Scientist: The target is an isochorismatase from Corynebacterium, or possibly one domain of it: MIEQARIIGDIATITDTNPESLSADTVLADHGLDSLRLMTLVEDWRAAGVEIDYYEMFSLRTLGEWLEHLNVEQG

The starting binder is a 120-residue nanobody: QVQLQESGGGLVQPGGSLRLSCTASESIASILMMGWYRQISGKERELVARIIIVFDKTDYSDSVKGRFTITRDNTKNTVYLQMNSLKRGDTAVYYCNALVDEGGIVFPIWGQGTQVTVSS

This is the structural model for those sequences.
């Protein structure tokens, strides 16, 4: 389980962007989230105890899809 | 496109050992992770062991920790799964798997699988 604000903030930090520039429609690969940055975020979140499937994360394109996927663990 | 070539399966007695190998074909694609999944008859495919190459870290399922070891050679194209202290419950089809990045598109690649049978 991981809060939406942390997801957005971490993405903004690793891509060196303003979190307010991110929306549900943002295509993360076009916003600077390459495979190395994605894996870095996932490893940081896994180290915090979040169970995440790498293969599922790579199948998602937009911030909205990420938020839905990661928040499913909360119910 | 990256292709995976597996070897090393077979029949072994309980307590025995096998070594699986998997070689990824040469490609301009980057390999992010390589490892092994298995499918025990009647069950879903499950992670056994993997190397997260970009971080040089390994993951093992709890059921194999201390008995199985995954290693990678210096060429980055081949991984080995050393399986020691094999139990009948390890009988499965073992699939090599790689997660690859080709031109910014990331996707999994699977081997055809190799049977490992632990039986007296």
């Amino acid at each position: 389980m991981i809060e939406q604000a942390r997801i957005i903030g971490d993405i903004a930090t690793i891509t060196d962007t303003n979190p307010e520039s991110l929306s549900a429609d943002t295509v993360l690969a076009d916003h600077g989230l390459d495979s190395l940055r994605l894996m870095t975020l996932v490893e940081d979140w896994r180290a915090a105890g979040v169970e995440i499937d790498y293969y599922e994360m790579f199948s998602l394109r937009t911030l909205g899809e990420w938020l839905e996927h990661l928040n499913v663990e909360q119910g | 496109q990256v292709q995976l070539q597996e070897s090393g399966g077979g029949l072994v007695q309980p307590g025995g050992s096998l070594r699986l190998s998997c070689t990824a074909s040469e490609s301009i694609a980057s390999i992010l992770m390589m490892g092994w999944y298995r499918q025990i008859s009647g069950k879903e495919r499950e992670l056994v062991a993997r190397i997260i190459i970009v971080f040089d870290k390994t993951d093992y399922s709890d059921s194999v920790k201390g008995r199985f070891t995954i290693t990678r050679d210096n060429t980055k194209n081949t991984v080995y799964l050393q399986m020691n202290s094999l139990k009948r419950g390890d009988t499965a089809v073992y699939y090599c798997n790689a997660l690859v990045d080709e031109g910014g598109i990331v996707f999994p690649i699977w081997g055809q699988g190799t049977q490992v049978t632990v039986s007296s």

Where does it sit?

Colleague: On a mostly helical patch. The target's L36, M39, Y54, Y55 and F58 offer hydrophobic surface, alongside polar S35 and T40 and charged E43 and R46. The nanobody faces it with all three CDR loops. Numbering runs sequentially along each chain, not by an antibody scheme. All structures and binding changes here are computed, not measured in the lab.

Scientist: Each mutant is built on the running best and compared with it. Is the binder substitution L99F favourable?

Colleague: It's predicted to be neutral, so the starting design stays. In CDR3, phenylalanine lies against the target's Y55 and F58 just as leucine does. The larger ring finds no new partner, and the binder's M33 and N97 lose contact with Y55.

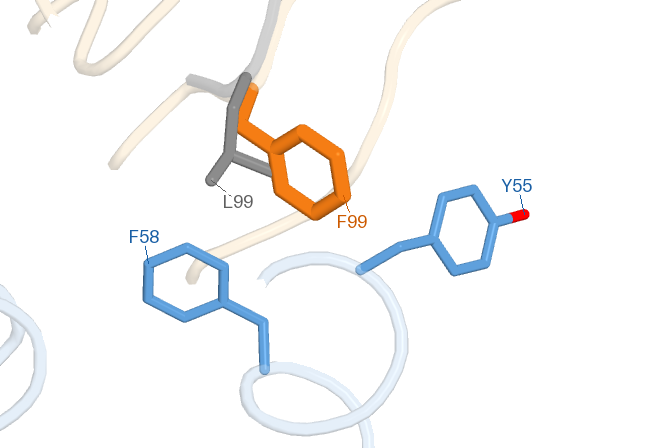
L99F beside target Y55 and F58, with the old side chain gray, the new one orange and target residues blue. These views use one predicted model apiece and draw its polar contacts as dashes; the discussion ignores those that don't recur across predictions.

Scientist: Do L32G, F55W and D101Q together damage binding?

Colleague: They do, severely, in the prediction, and the mutant can't be placed reliably. Originally, L32 in CDR1 rests on the target's M39 and F58, F55 in CDR2 covers its M39, T40 and E43, and D101 in CDR3 hydrogen-bonds to its S35. Any of these substitutions could be responsible.

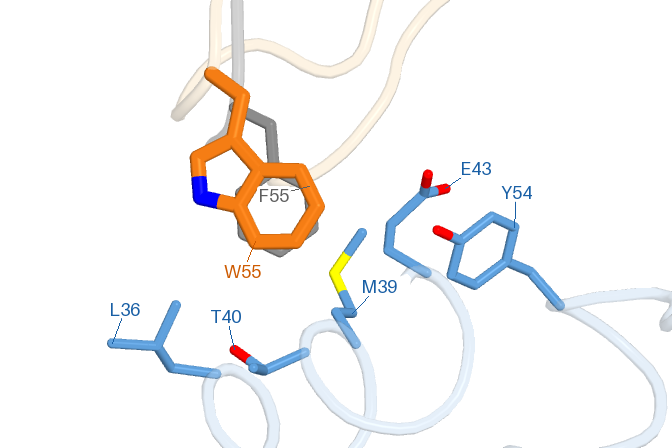
F55W, laid onto the earlier design's pose, with target L36, M39, T40, E43 and Y54.

Scientist: Before I order V54P, does it hurt binding?

Colleague: No, it's predicted to help, and it becomes the running best. Valine in CDR2 touches the target's M39; proline keeps that contact and adds L36, although the binder's M33 loses M39. The ring seems to suit this hydrophobic spot, and may also steady the loop.

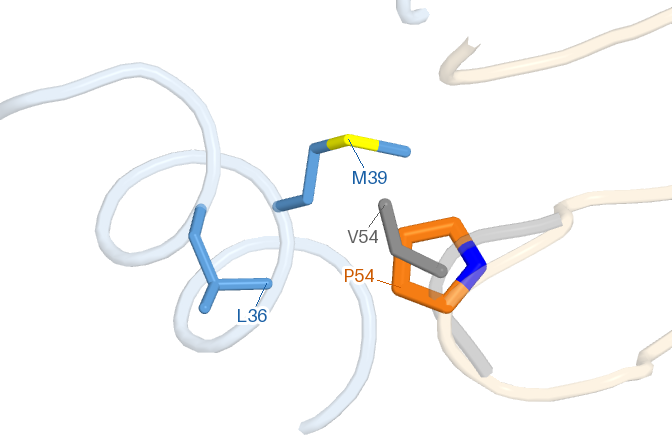
V54P with target L36 and M39.

Scientist: Would D101T make the binder better?

Colleague: Probably not; the prediction looks worse. Aspartate hydrogen-bonds to the target's S35, whereas threonine only grazes it. The binder's F55 picks up the target's L36, but that apparently doesn't repay the lost bond.

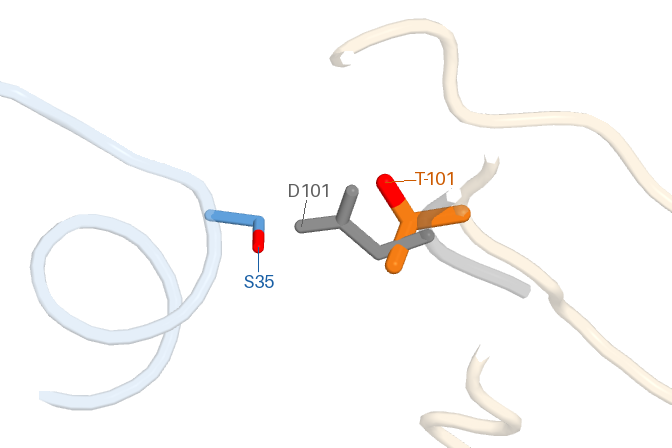
D101T with target S35.

Scientist: Is the mutant with L32P, D59A and N97D a gain or a loss?

Colleague: A large predicted loss, with no dependable binding position. It replaces the leucine against the target's M39 and F58, removes CDR2's salt bridge to R46, and puts a charge where asparagine hydrogen-bonds to Y55. Their separate costs are unknown.

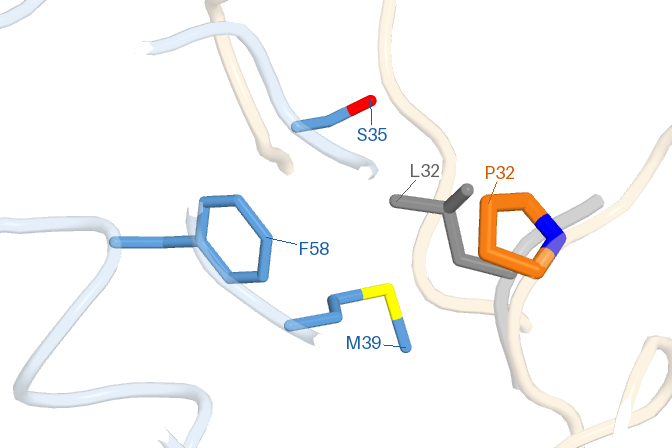
L32P, laid onto the earlier design's pose, with target S35, M39 and F58.

Scientist: Is N97Y a favourable change?

Colleague: No, it's computed to be unfavourable. The asparagine in CDR3 hydrogen-bonds to the target's Y55, while tyrosine makes no consistent contact with the target. Its hydroxyl sits on a much longer side chain, probably misplaced for that bond.

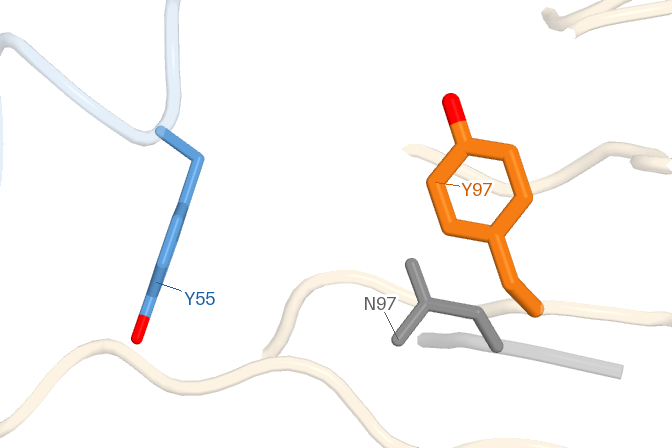
N97Y with target Y55.

Scientist: Assess whether D101Y damages binding.

Colleague: It does; predicted binding suffers badly, and the complex is too uncertain to read new contacts. Like threonine, tyrosine replaces the carboxylate that bonds to the target's S35, and its bulk may be an additional problem.

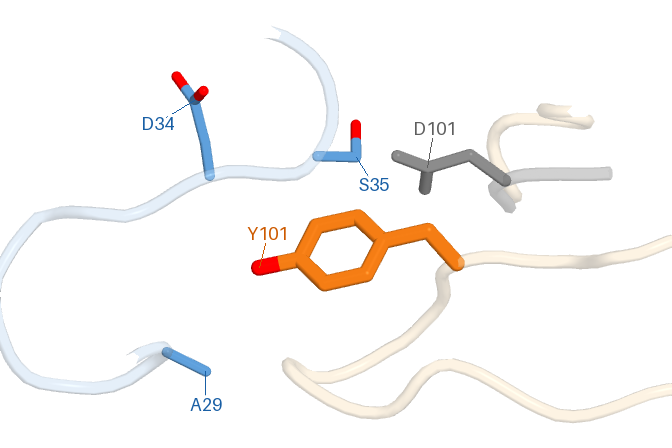
D101Y with target A29, D34 and S35.

Scientist: Before I order R50I, D101S and P108I together, do they hurt?

Colleague: Yes, predicted binding falls sharply, leaving no trustworthy arrangement. Removing CDR2's R50 might ease repulsion from the target's R46, but this mutant also replaces the aspartate bonded to S35 and the CDR3 proline against Y55. Any benefit at position 50 would be hidden.

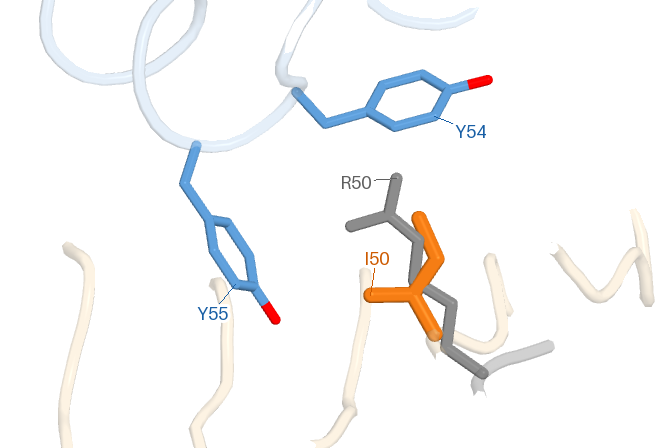
R50I with target Y54 and Y55.

Scientist: Would L32F improve the binder?

Colleague: Probably not; it looks far worse in the prediction, with no credible placement. Leucine fits against the target's M39 and F58. Phenylalanine is hydrophobic too, so I infer that size and shape matter here.

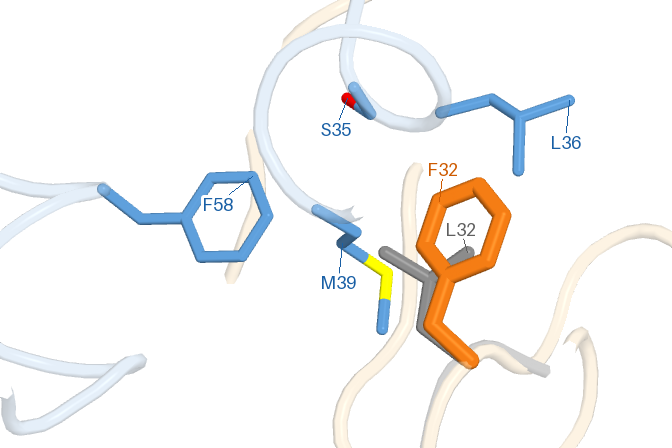
L32F with target S35, L36, M39 and F58.

Scientist: Is F55L a gain or a loss?

Colleague: Seemingly a loss, as modelled. Phenylalanine spans the target's M39, T40 and E43, while leucine keeps only E43. The binder's M33 regains M39 and its I52 reaches E43, but these apparently can't replace the broad ring.

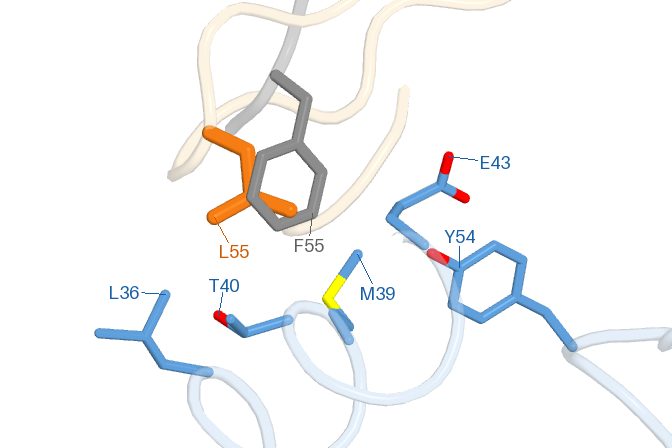
F55L with target L36, M39, T40, E43 and Y54.

Scientist: Are N97S, A98I and D101T favourable together?

Colleague: No, they're predicted to be strongly unfavourable, and no clear binding position emerges. These CDR3 substitutions alter the residues hydrogen-bonded to the target's Y55 and S35, and enlarge an alanine that only skims Y55. D101T is costly alone; the others' shares are unclear.

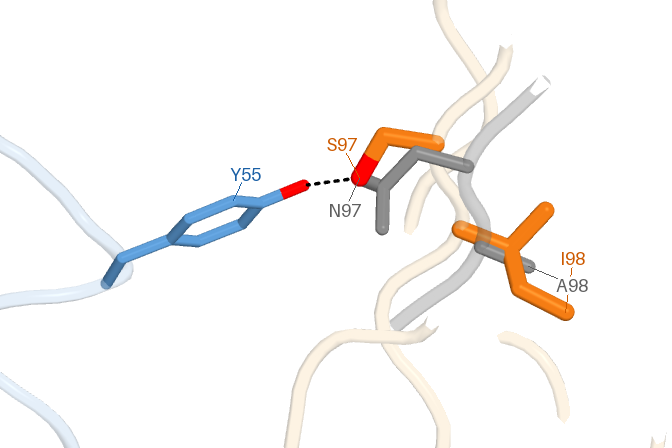
N97S and A98I with target Y55.

Scientist: Does I52V damage binding?

Colleague: It does; modelled binding suffers. Both side chains touch the target's Y54 from CDR2, and the binder's F55 even gains L36, so the contacts don't explain it. Valine, a carbon smaller, may fill the space less well.

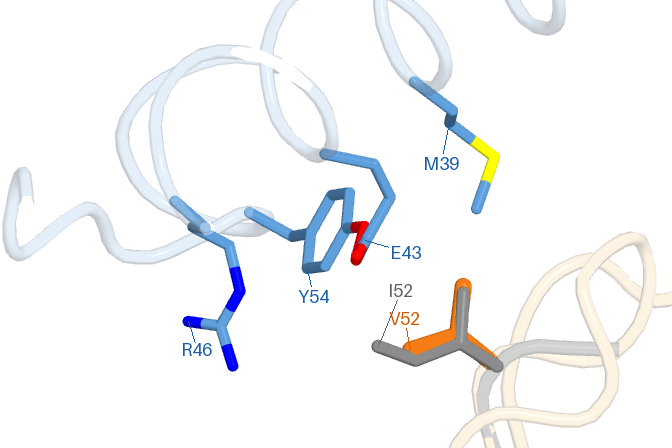
I52V with target M39, E43, R46 and Y54.

Scientist: Before P108A goes on the order sheet, does it hurt?

Colleague: No, it's predicted to be essentially neutral, and the running best keeps its proline. That ring leans on the target's Y55, which alanine hardly reaches, so this contact seems to contribute little.

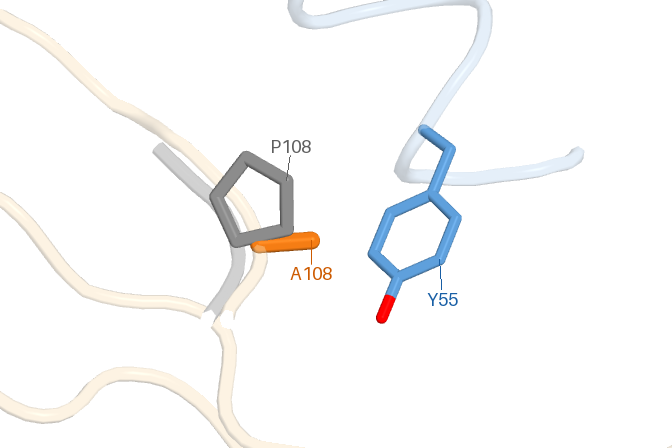
P108A with target Y55.

Scientist: Would I52L make the binder better?

Colleague: Probably, yes. The prediction improves, and it joins V54P in the running best. Isoleucine touches the target's Y54; leucine also reaches M39 and E43. The binder's L32 gains S35, and its F55 gains L36. Leucine branches farther from the backbone than isoleucine or valine, which may let it fill this space better.

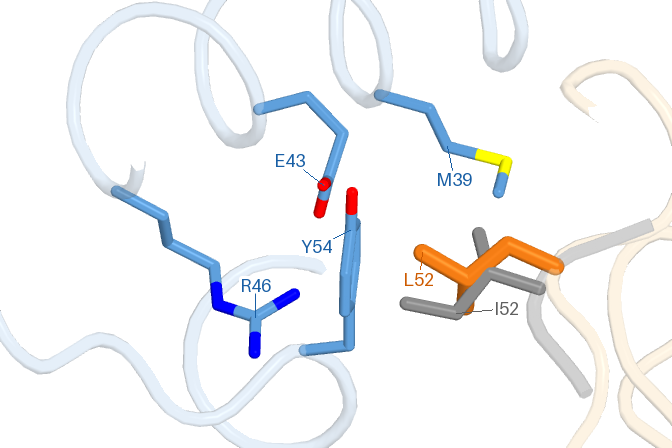
I52L with target M39, E43, R46 and Y54.

Scientist: Is the mutant with K57R, L99A and V106R a gain or a loss?

Colleague: A predicted gain, and all three carry forward. In CDR2, arginine keeps lysine's salt bridge to the target's E43 without its close approach to the positive R46. A99 gives up leucine's contact with F58, but stays against Y55 and adds a backbone hydrogen bond to it. R106 in CDR3 keeps valine's contact with F58 and hydrogen-bonds to S35, as suits a long chain with a polar tip. The binder's M33 also reaches F58. No substitution can be credited individually.

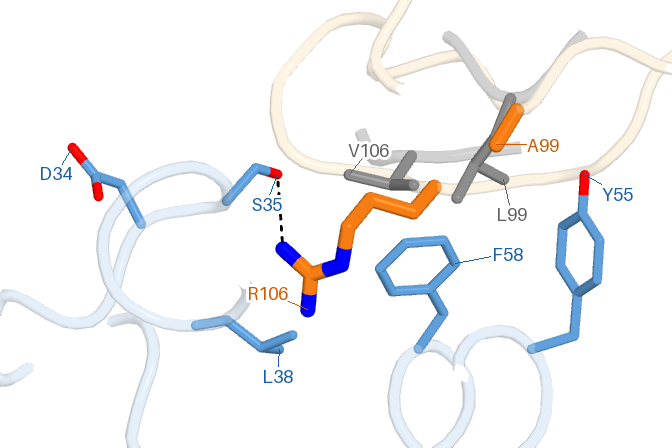
V106R and L99A with target D34, S35, L38, Y55 and F58.

Scientist: Is A98L favourable?

Colleague: No, the prediction is unfavourable. Both alanine and leucine only brush the target's Y55, so the contacts offer no explanation. The extra bulk might disturb the nanobody's own loop.

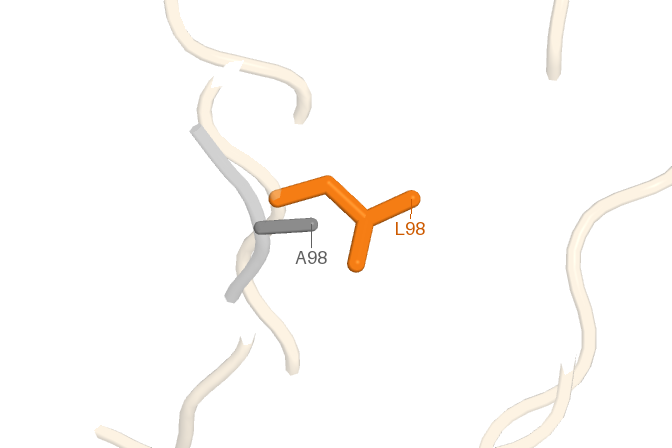
A98L, with no target residue close enough to be drawn.

Scientist: Assess whether F55N damages binding.

Colleague: It does; computed binding drops steeply, and the binder's position becomes uncertain. The phenylalanine now covers the target's L36, M39, T40 and E43. Small, polar asparagine presumably replaces even less of that surface than leucine does.

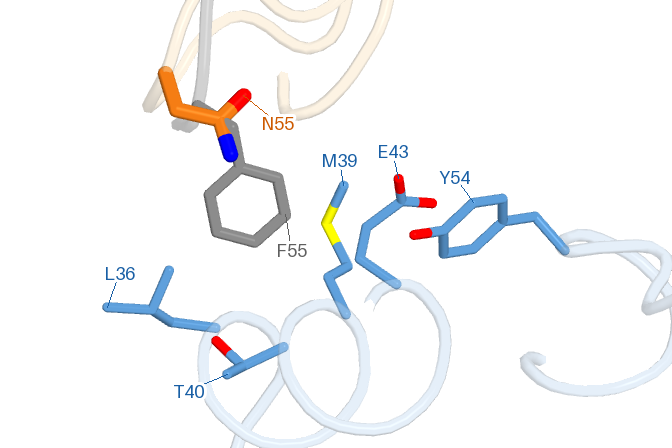
F55N, laid onto the earlier design's pose, with target L36, M39, T40, E43 and Y54.

Scientist: Before I order L32Y, F55V and R106S together, do they hurt?

Colleague: Yes, heavily in the prediction, with no reliable complex. L32 and R106 both contact the target's S35 and F58, and F55 covers the stretch from L36 to E43. An aromatic at 32 or a smaller residue at 55 each fares poorly alone, so this says little about R106S.

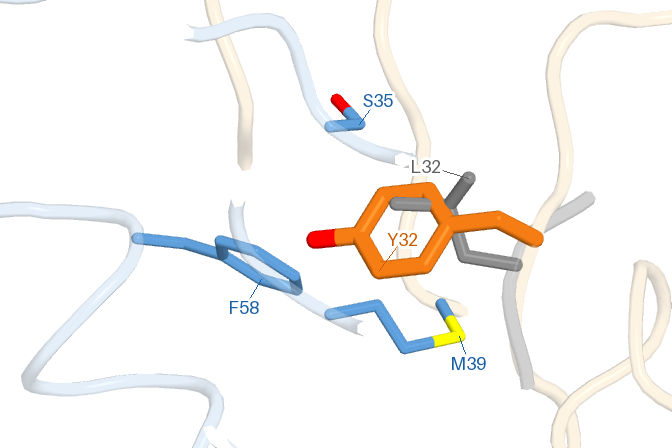
L32Y with target S35, M39 and F58.

Scientist: Would F55L, N97S and F107D make the binder better?

Colleague: Probably not; the predicted result is far worse. L55 keeps only the target's M39, which the binder's L32 and M33 both lose. Serine preserves asparagine's hydrogen bond and contact with the target's Y55, while D107 loses phenylalanine's faint touch there. The backbone bond to Y55 moves from the binder's A99 to A98, and its Y37 gains Y55, but its D59 nears the like-charged E43. The interface seems to shift, and the blame can't be divided.

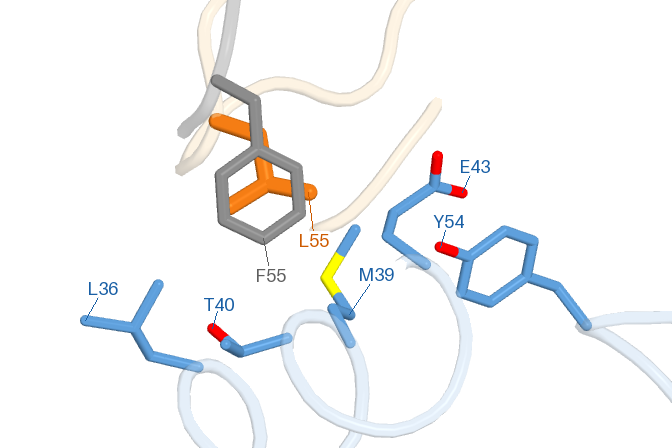
F55L with target L36, M39, T40, E43 and Y54.

Scientist: Which design is best overall?

Colleague: The one carrying I52L, V54P, K57R, L99A and V106R. Its predicted binding is far better than the start's, though the modelled interface is only moderately certain. Its sequence is: QVQLQESGGGLVQPGGSLRLSCTASESIASILMMGWYRQISGKERELVARILIPFDRTDYSDSVKGRFTITRDNTKNTVYLQMNSLKRGDTAVYYCNAAVDEGGIRFPIWGQGTQVTVSS

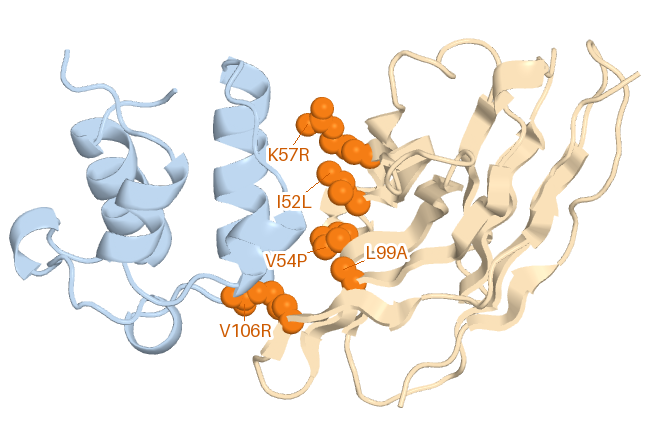
The final complex, target pale blue and binder pale orange, with side chains that differ from the start as orange spheres.

Scientist: What does this target want from a binder?

Colleague: The predictions favor closely fitted hydrophobic side chains around the target's M39, Y54 and F58: leucine at binder positions 32 and 52, proline at 54 and phenylalanine at 55, with M33 alongside. They favor keeping the binder's hydrogen-bonding D101 for the target's S35 and a small polar residue such as N97 for its Y55. The binder's R57, A99 and R106 are supported as a group, and its R57 and D59 complement the target's E43 and R46, though neither salt bridge is tested alone. Binder positions 99 and 108 appear more tolerant.

The predictions argue against an aromatic at 32, shrinking 52 or 55, bulk at 97 or 98, and replacing the aspartate at 101.